# Reading a Binder Interface on a CheW-like Domain

The target is a CheW-like domain-containing protein from bacteria; domains of this family are best known from the signalling complexes that steer bacterial swimming. The binder is a designed protein of 90 residues, and two of its helices face the target.

Target sequence: MLVLNHFSGTRIVATPAALAEAVWPVDALALRTASDELLVFPQQHDVSLSDPHAIIIDDGSYLGGWVDESEGLRFLASHCEWEMPRKRPAFAQGAAAGLPIKLWLTDGRILFIVEAAFAADFLECWHE

Starting binder sequence: MKKEQERKFKDYEESLKNLKELFKALEKYYPNNPELMKEKIEDFQTRIEFYLKKFIKFLEKADDDIKEKAIELLKDFLKLADEIIEVFNK

The site on the target mixes greasy and charged surface. Val13, Ile55 and Ile57 lie on strands, with Arg11 and Glu37 close by. Ala116, Ala117, Phe118, Ala120 and Asp121 lie on a helix, and Leu99, Pro100 and Glu115 on neighbouring strands. Loops add Asp36, His53, Gly60 and Ser61. In the starting design, binder helix 1 runs along both the helix and the strands, while helix 2 reaches Asp36, Glu115 and Phe118.

No laboratory binding data enter this document: every structure and every effect described is computed. Each variant is compared with the working design, meaning the best design so far.

## 1. Positions 11 and 29

What happens if Asp11→Gly and Tyr29→Glu are made together on helix 1? Asp11 packs against the target's Ala116 and Ala117, and Tyr29 against its Val13, Ala14 and Ile55.

The variant is more likely to bind, by the model, and becomes the working design. Gly11 keeps only a marginal touch on the two alanines. Glu29 gives up Val13 and Ala14 but hydrogen-bonds to the target's His53 and still packs on Ile55. Elsewhere, the binder's Asn18 gains hydrogen bonds to Asp59 and to the backbone of Asp58. A polar partner for His53 may help, but the two changes come together, so neither can be credited alone.

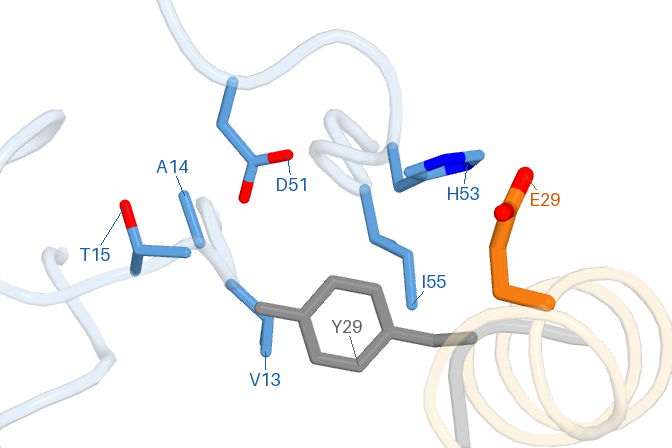
Tyr29→Glu near the target's Val13, His53 and Ile55, with the old side chain in gray, the new one in orange and the target's residues in blue. The close-ups each come from a single predicted structure, whose polar contacts are dashed; the text goes by what most predictions agree on, which may be fewer bonds.

## 2. Position 51

Tyr51, on helix 2, hydrogen-bonds to the target's Glu115 and packs on Glu115 and Phe118. Does Tyr51→Phe, which removes only the hydroxyl, matter?

Predicted affinity stays about level, and the working design is kept. Phe51 loses the hydrogen bond but holds both packing contacts. The shared aromatic ring probably does most of the work here.

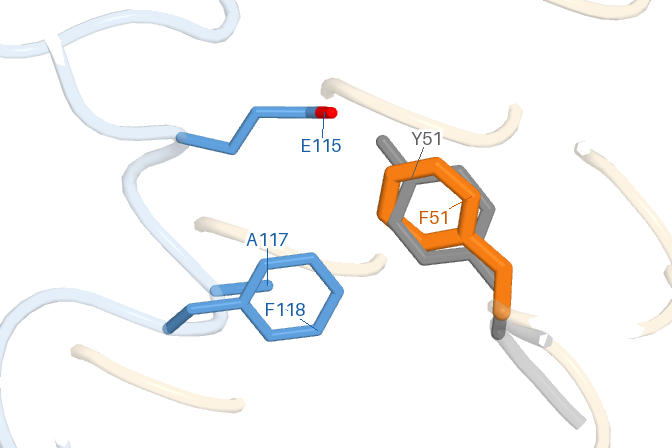
Tyr51→Phe beside the target's Glu115, Ala117 and Phe118.

## 3. Position 4

Glu4 packs on the target's Ala120 while sitting near Glu124, a residue of the same charge. What does the shorter acid in Glu4→Asp do?

Computed binding barely moves, so the working design stands. Asp4 makes no steady contact with the target, while the binder's Glu14 picks up packing on Gly60. The lost contact was probably worth little, since it came with a nearby like charge.

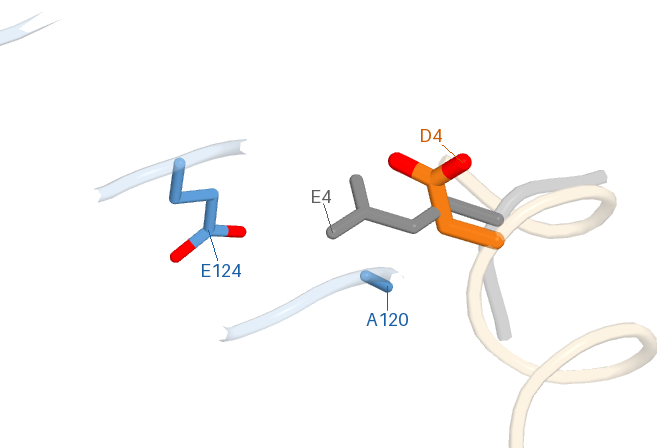
Glu4→Asp near the target's Ala120 and Glu124.

## 4. Position 25

Ala25 sits in the middle of helix 1, against the target's Ile55. Would a large aromatic ring, Ala25→Phe, use this greasy surface better?

The variant is a much poorer predicted binder and is set aside. Phe25 does touch both Ile55 and Ile57, yet contacts elsewhere disappear: Asn18 with the backbone of Asp58, Met37 with Ile55, and Lys40's packing on Asp36. The likely reason is size, with the ring too bulky for the space an alanine fills.

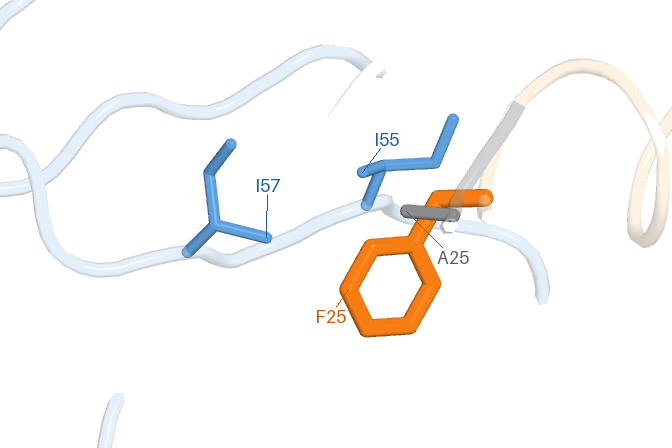
Ala25→Phe against the target's Ile55 and Ile57.

## 5. Position 54

On helix 2, Lys54 lays its long side chain against the target's Phe118. What if it is cut short by Lys54→Ser?

Computed binding goes down, and the working design is unchanged. Ser54 hardly reaches Phe118, and contacts from Asn32, Met37 and Lys40 to His53, Ile55 and Asp36 are lost as well. Serine is probably too short to cover the aromatic ring.

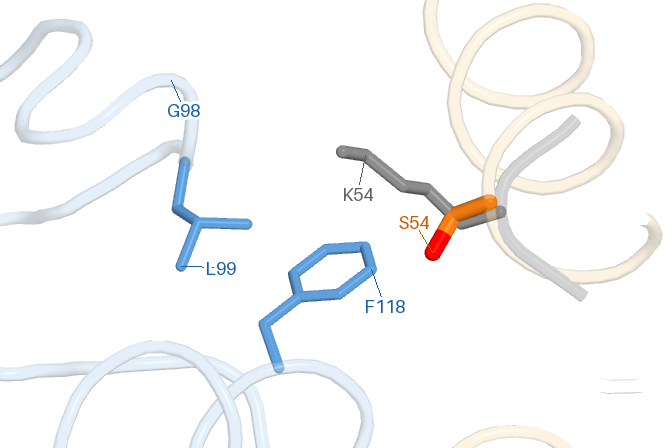
Lys54→Ser near the target's Gly98, Leu99 and Phe118.

## 6. Positions 37 and 50

Can helix 2 take two different greasy side chains, Met37→Ile and Phe50→Val? Met37 packs on the target's Ile55, and Phe50 on its Pro100 and Phe118.

Together these changes are expected to reduce affinity, and they are not carried forward. Ile37 has no steady contact with the target, and Val50 keeps Phe118 but loses Pro100. Both replacements reach less of the surface, which may be the cause, though the pair cannot be separated.

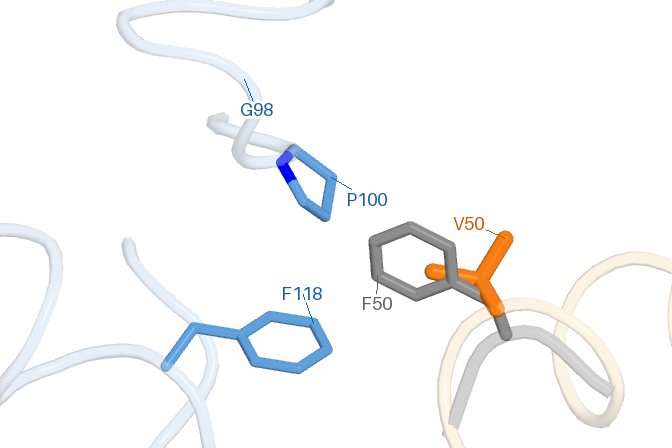
Phe50→Val near the target's Gly98, Pro100 and Phe118.

## 7. Position 40

Lys40, on helix 2, packs on the target's Val13 and Asp36 and forms salt bridges with Asp36 and Glu37. Is Lys40→Phe a fair exchange of charge for greasy surface?

The model says no: the variant is less likely to bind, and the working design remains. Phe40 keeps Val13 but has nothing to offer the two acids. New packing by Glu14 on Gly60 and by Leu36 on Ala14 does not make up for it. Losing a positive charge beside two negative ones is the plausible reason.

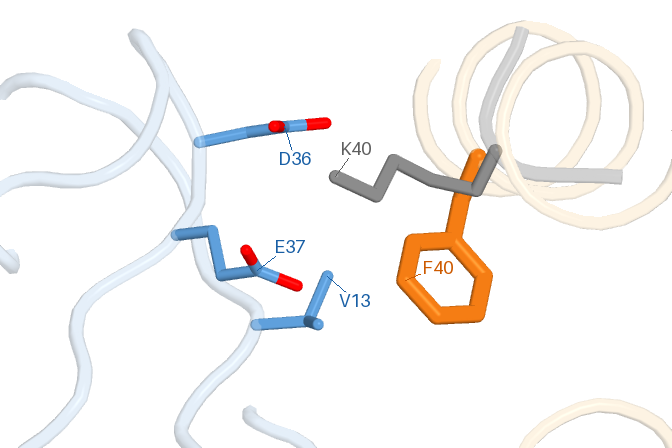
Lys40→Phe near the target's Val13, Asp36 and Glu37.

## 8. Position 12

Tyr12 packs on the target's Ala117 and Phe118 from helix 1. Does the site need a ring there, or will the flexible chain of Tyr12→Met serve?

Predicted affinity is about the same, so the working design stays. Met12 holds Ala117 and lets go of Phe118. Around it, Lys8 gains a salt bridge with Glu124 and Ser15 packs on Glu115, while Asn18 loses its contacts with Asp58 and Asp59. These gains and losses may roughly cancel.

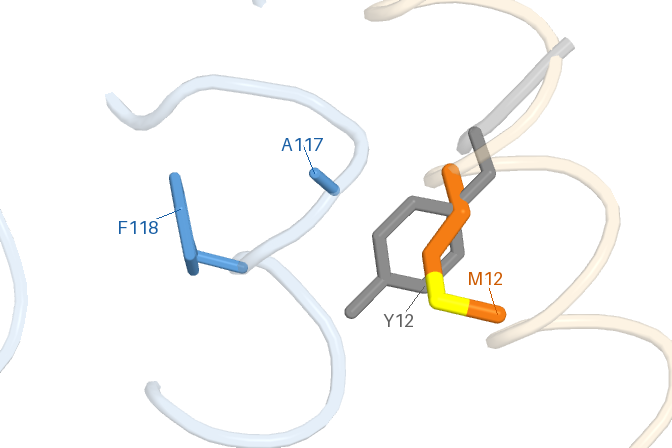
Tyr12→Met beside the target's Ala117 and Phe118.

## 9. Position 14

Glu14 packs on the target's Ser61, in a loop. What follows from reversing its charge with Glu14→Arg?

Little does: computed binding is essentially unchanged, and the working design is retained. Arg14 still packs on Ser61 and adds a hydrogen bond to the target's His6. The model seems largely indifferent to charge here.

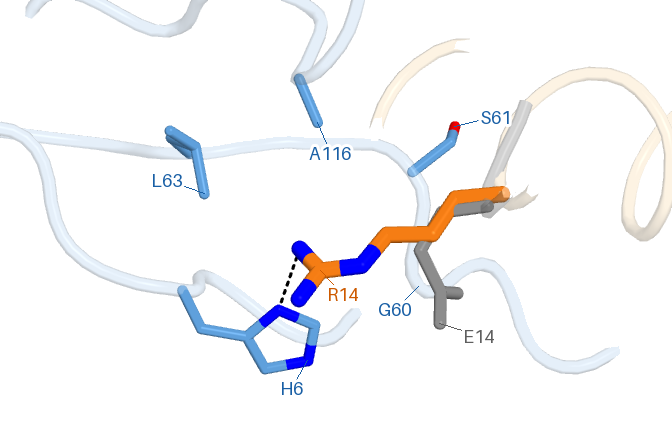
Glu14→Arg near the target's His6, Gly60 and Ser61.

## 10. Position 22

Leu22, on helix 1, packs on the target's Ile57. Could Leu22→Asn, similar in size but polar, do as well by finding a hydrogen bond?

It finds one, to the target's Arg11, and still packs on Ile57, yet predicted affinity decreases sharply and the variant is dropped. Asn18 also gives up its hydrogen bonds to Asp58 and Asp59 for one to the backbone of Gly60, and Tyr12 loses Phe118. A polar group facing greasy Ile57 probably costs more than the new bond returns.

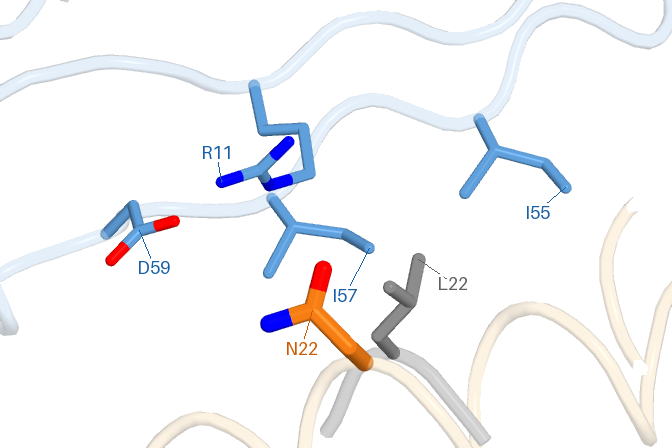
Leu22→Asn near the target's Arg11, Ile55, Ile57 and Asp59.

## 11. Position 14 again

The working design still has Glu14 on Ser61. If charge is removed altogether, with Glu14→Met, does the outcome shift?

The variant is neither a better nor a poorer predicted binder, and the working design stays. Met14 packs on Ser61 and also on the target's Ala116. Its greasy chain gains a contact, but apparently not one that counts for much.

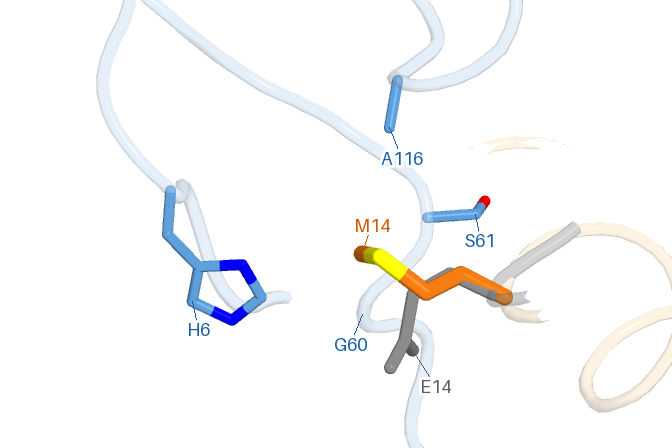
Glu14→Met near the target's His6, Gly60, Ser61 and Ala116.

## 12. Positions 29 and 40

Here Glu29→Ser and Lys40→Leu are made together. Glu29 hydrogen-bonds to the target's His53 and packs on His53 and Ile55; Lys40 packs on Val13 and Asp36 and bridges to Asp36 and Glu37. Can both do without charge?

Computed binding goes down, and neither change is kept. Ser29 retains only Ile55, and Leu40 only Val13. The polar and charged contacts vanish at both positions, which likely explains the drop without showing which matters more.

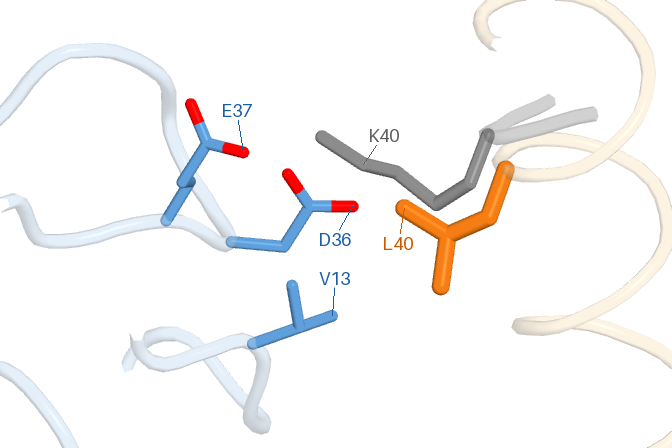
Lys40→Leu near the target's Val13, Asp36 and Glu37.

## 13. Positions 29 and 40 again

Would histidine, polar and aromatic, suit the same two places? The changes are Glu29→His and Lys40→His, replacing the same contacts with His53, Ile55, Val13, Asp36 and Glu37.

This pair is also a poorer predicted binder, and the working design holds. His29 barely meets His53. His40 hydrogen-bonds to Asp36 and packs on it but loses Val13 and Glu37. Histidine usually carries less positive charge than lysine, which may weaken its hold on the acids; the share of each change stays unknown.

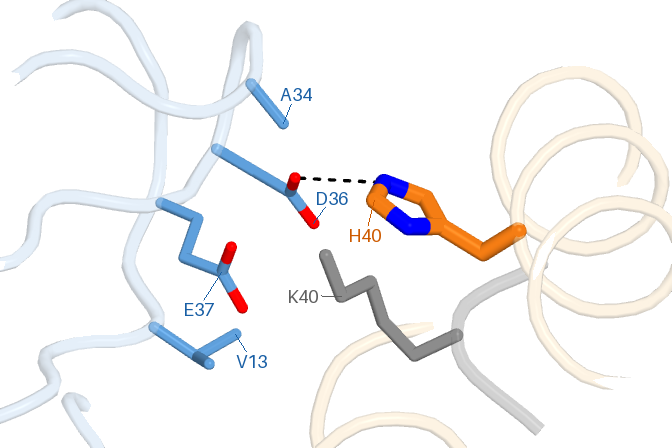
Lys40→His near the target's Val13, Ala34, Asp36 and Glu37.

## 14. Positions 22 and 47

Leu22 packs on the target's Ile57, while Arg47, on helix 2, sits close to Arg11, a like charge. What do Leu22→Ala and Arg47→Gln do together?

The variant is far less likely to bind, by the model, and is discarded. Ala22 and Gln47 both make only marginal contact, and Glu29 loses His53. Alanine's smaller greasy surface is a plausible cause, but Gln47 could contribute too.

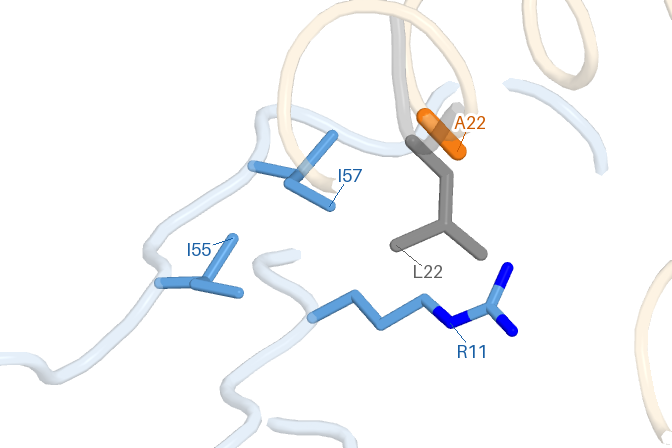
Leu22→Ala near the target's Arg11, Ile55 and Ile57.

## 15. Position 8

Lys8, on helix 1, packs on the target's Ala120 and forms a salt bridge with Asp121. Does Lys8→Arg, which keeps the charge, improve on it?

Predicted affinity holds steady, and the working design is not replaced. Arg8 keeps both contacts and adds a salt bridge with Glu124. With the positive charge already in place, the extra bridge seems to add little.

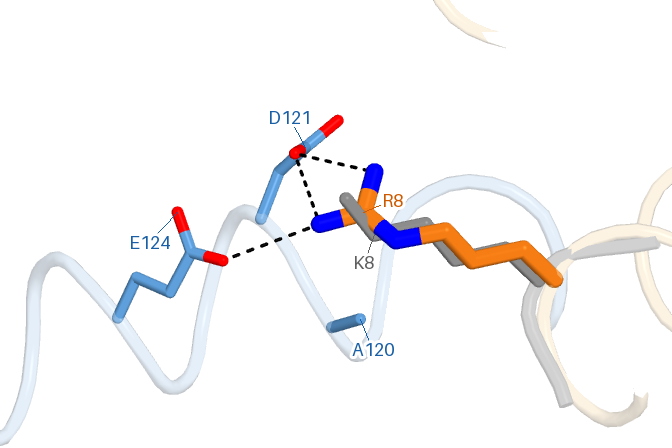
Lys8→Arg near the target's Ala120, Asp121 and Glu124.

## 16. Position 19

Leu19 is on helix 1 but has no steady contact with the target. Can Leu19→Trp, a much larger aromatic side chain, change anything?

It is expected to enhance affinity, and the variant becomes the working design. Yet Trp19 has no steady contact with the target either, so the contacts do not explain the gain.

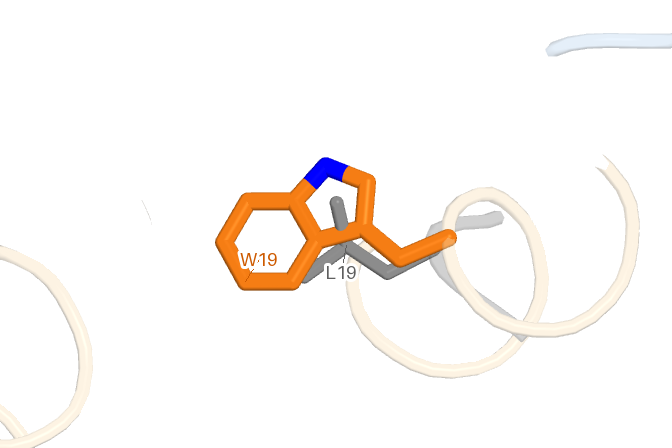
Leu19→Trp, with no target residue close enough to be drawn.

## 17. Position 8 again

With Trp19 in place, Lys8 still packs on Ala120 and bridges to Asp121. Does Lys8→Arg fare differently now?

It does not: computed binding is again about level, and the working design keeps Lys8. This time Arg8 holds the salt bridge with Asp121 but loses Ala120. The preserved charge probably accounts for the small effect.

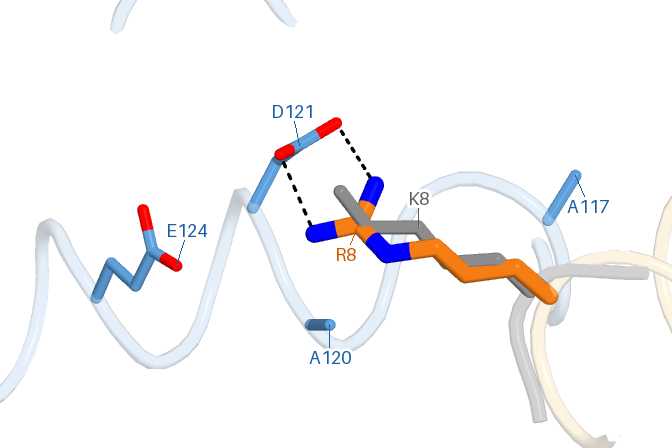
Lys8→Arg near the target's Ala117, Ala120, Asp121 and Glu124.

## 18. Positions 21 and 29

Glu21 packs on the target's Ile57, and Glu29 hydrogen-bonds to His53 while packing on His53 and Ile55. What if both acids go, through Glu21→Lys and Glu29→His?

Predicted affinity decreases, and the working design stands. Lys21 still packs on Ile57, and His29 on His53 and Ile55, but the hydrogen bond to His53 is gone. That loss may contribute, though the pair leaves the cause open.

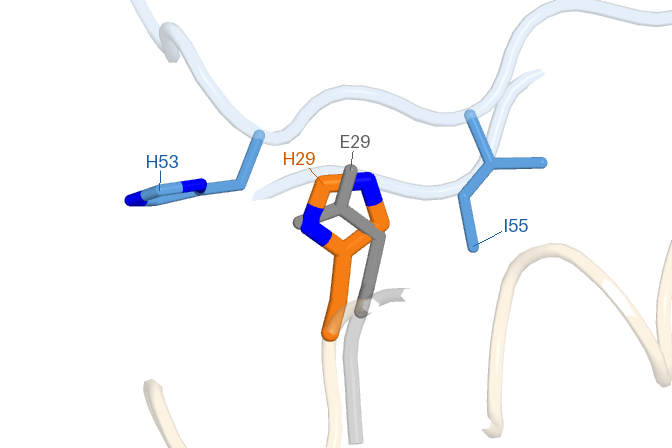
Glu29→His near the target's His53 and Ile55.

## 19. Positions 14 and 21

Glu14 now packs on the target's Gly60 and Ser61, and Glu21 on Ile57. How do Glu14→Asn and Glu21→Leu fare together?

They make a poorer predicted binder and are not adopted. Asn14 only grazes Gly60, and Leu21 only grazes Ile57. Asparagine is shorter than glutamate, which fits the first loss; the contacts do not show why leucine sits less well, or which change weighs more.

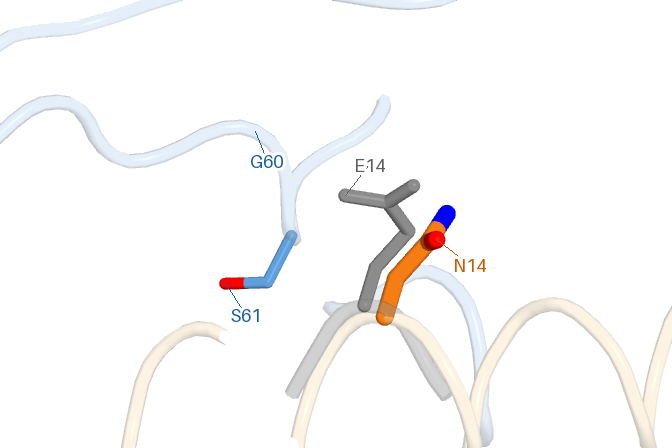
Glu14→Asn near the target's Gly60 and Ser61.

## The best design

The best design overall is the variant that adds Leu19→Trp to Asp11→Gly and Tyr29→Glu. It is predicted to bind far better than the starting design.

Final binder sequence: MKKEQERKFKGYEESLKNWKELFKALEKEYPNNPELMKEKIEDFQTRIEFYLKKFIKFLEKADDDIKEKAIELLKDFLKLADEIIEVFNK

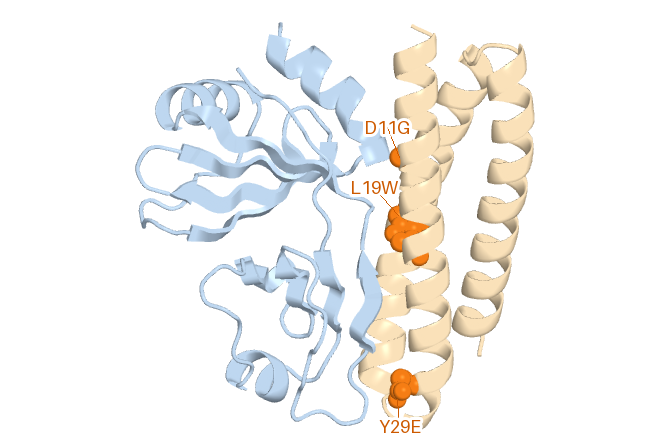
The whole final complex, with the target in pale blue, the binder in pale orange and the side chains that differ from the start as orange spheres.

## What this target wants from a binder

The predictions favor a greasy, well-fitted centre on helix 1. Position 22 wants leucine against Ile57: polar asparagine is far worse alone, and small alanine is far worse in a pair. Position 25 wants something small beside Ile55, since phenylalanine is far worse.

Around that centre, charge should match the target. Position 40 favors lysine facing Asp36 and Glu37; phenylalanine alone is worse, and leucine and histidine are worse in pairs. Position 8 needs a positive charge near Asp121, and lysine or arginine will do. Position 29 appears to favor glutamate near His53, though every test there came with another change.

On helix 2, position 54 favors a long side chain over Phe118, and position 51 an aromatic ring, with or without its hydroxyl. Phenylalanine at 50 and methionine at 37 look worth keeping, but they were only tested together. Positions 4, 12 and 14 are more forgiving of single changes. Tryptophan at 19 helps for reasons the contacts do not show.

What to avoid, then, is bulk at 25, lost greasy surface at 22, lost positive charge at 40 and a short side chain at 54. A new hydrogen bond or an extra contact is no guarantee of a better predicted binder.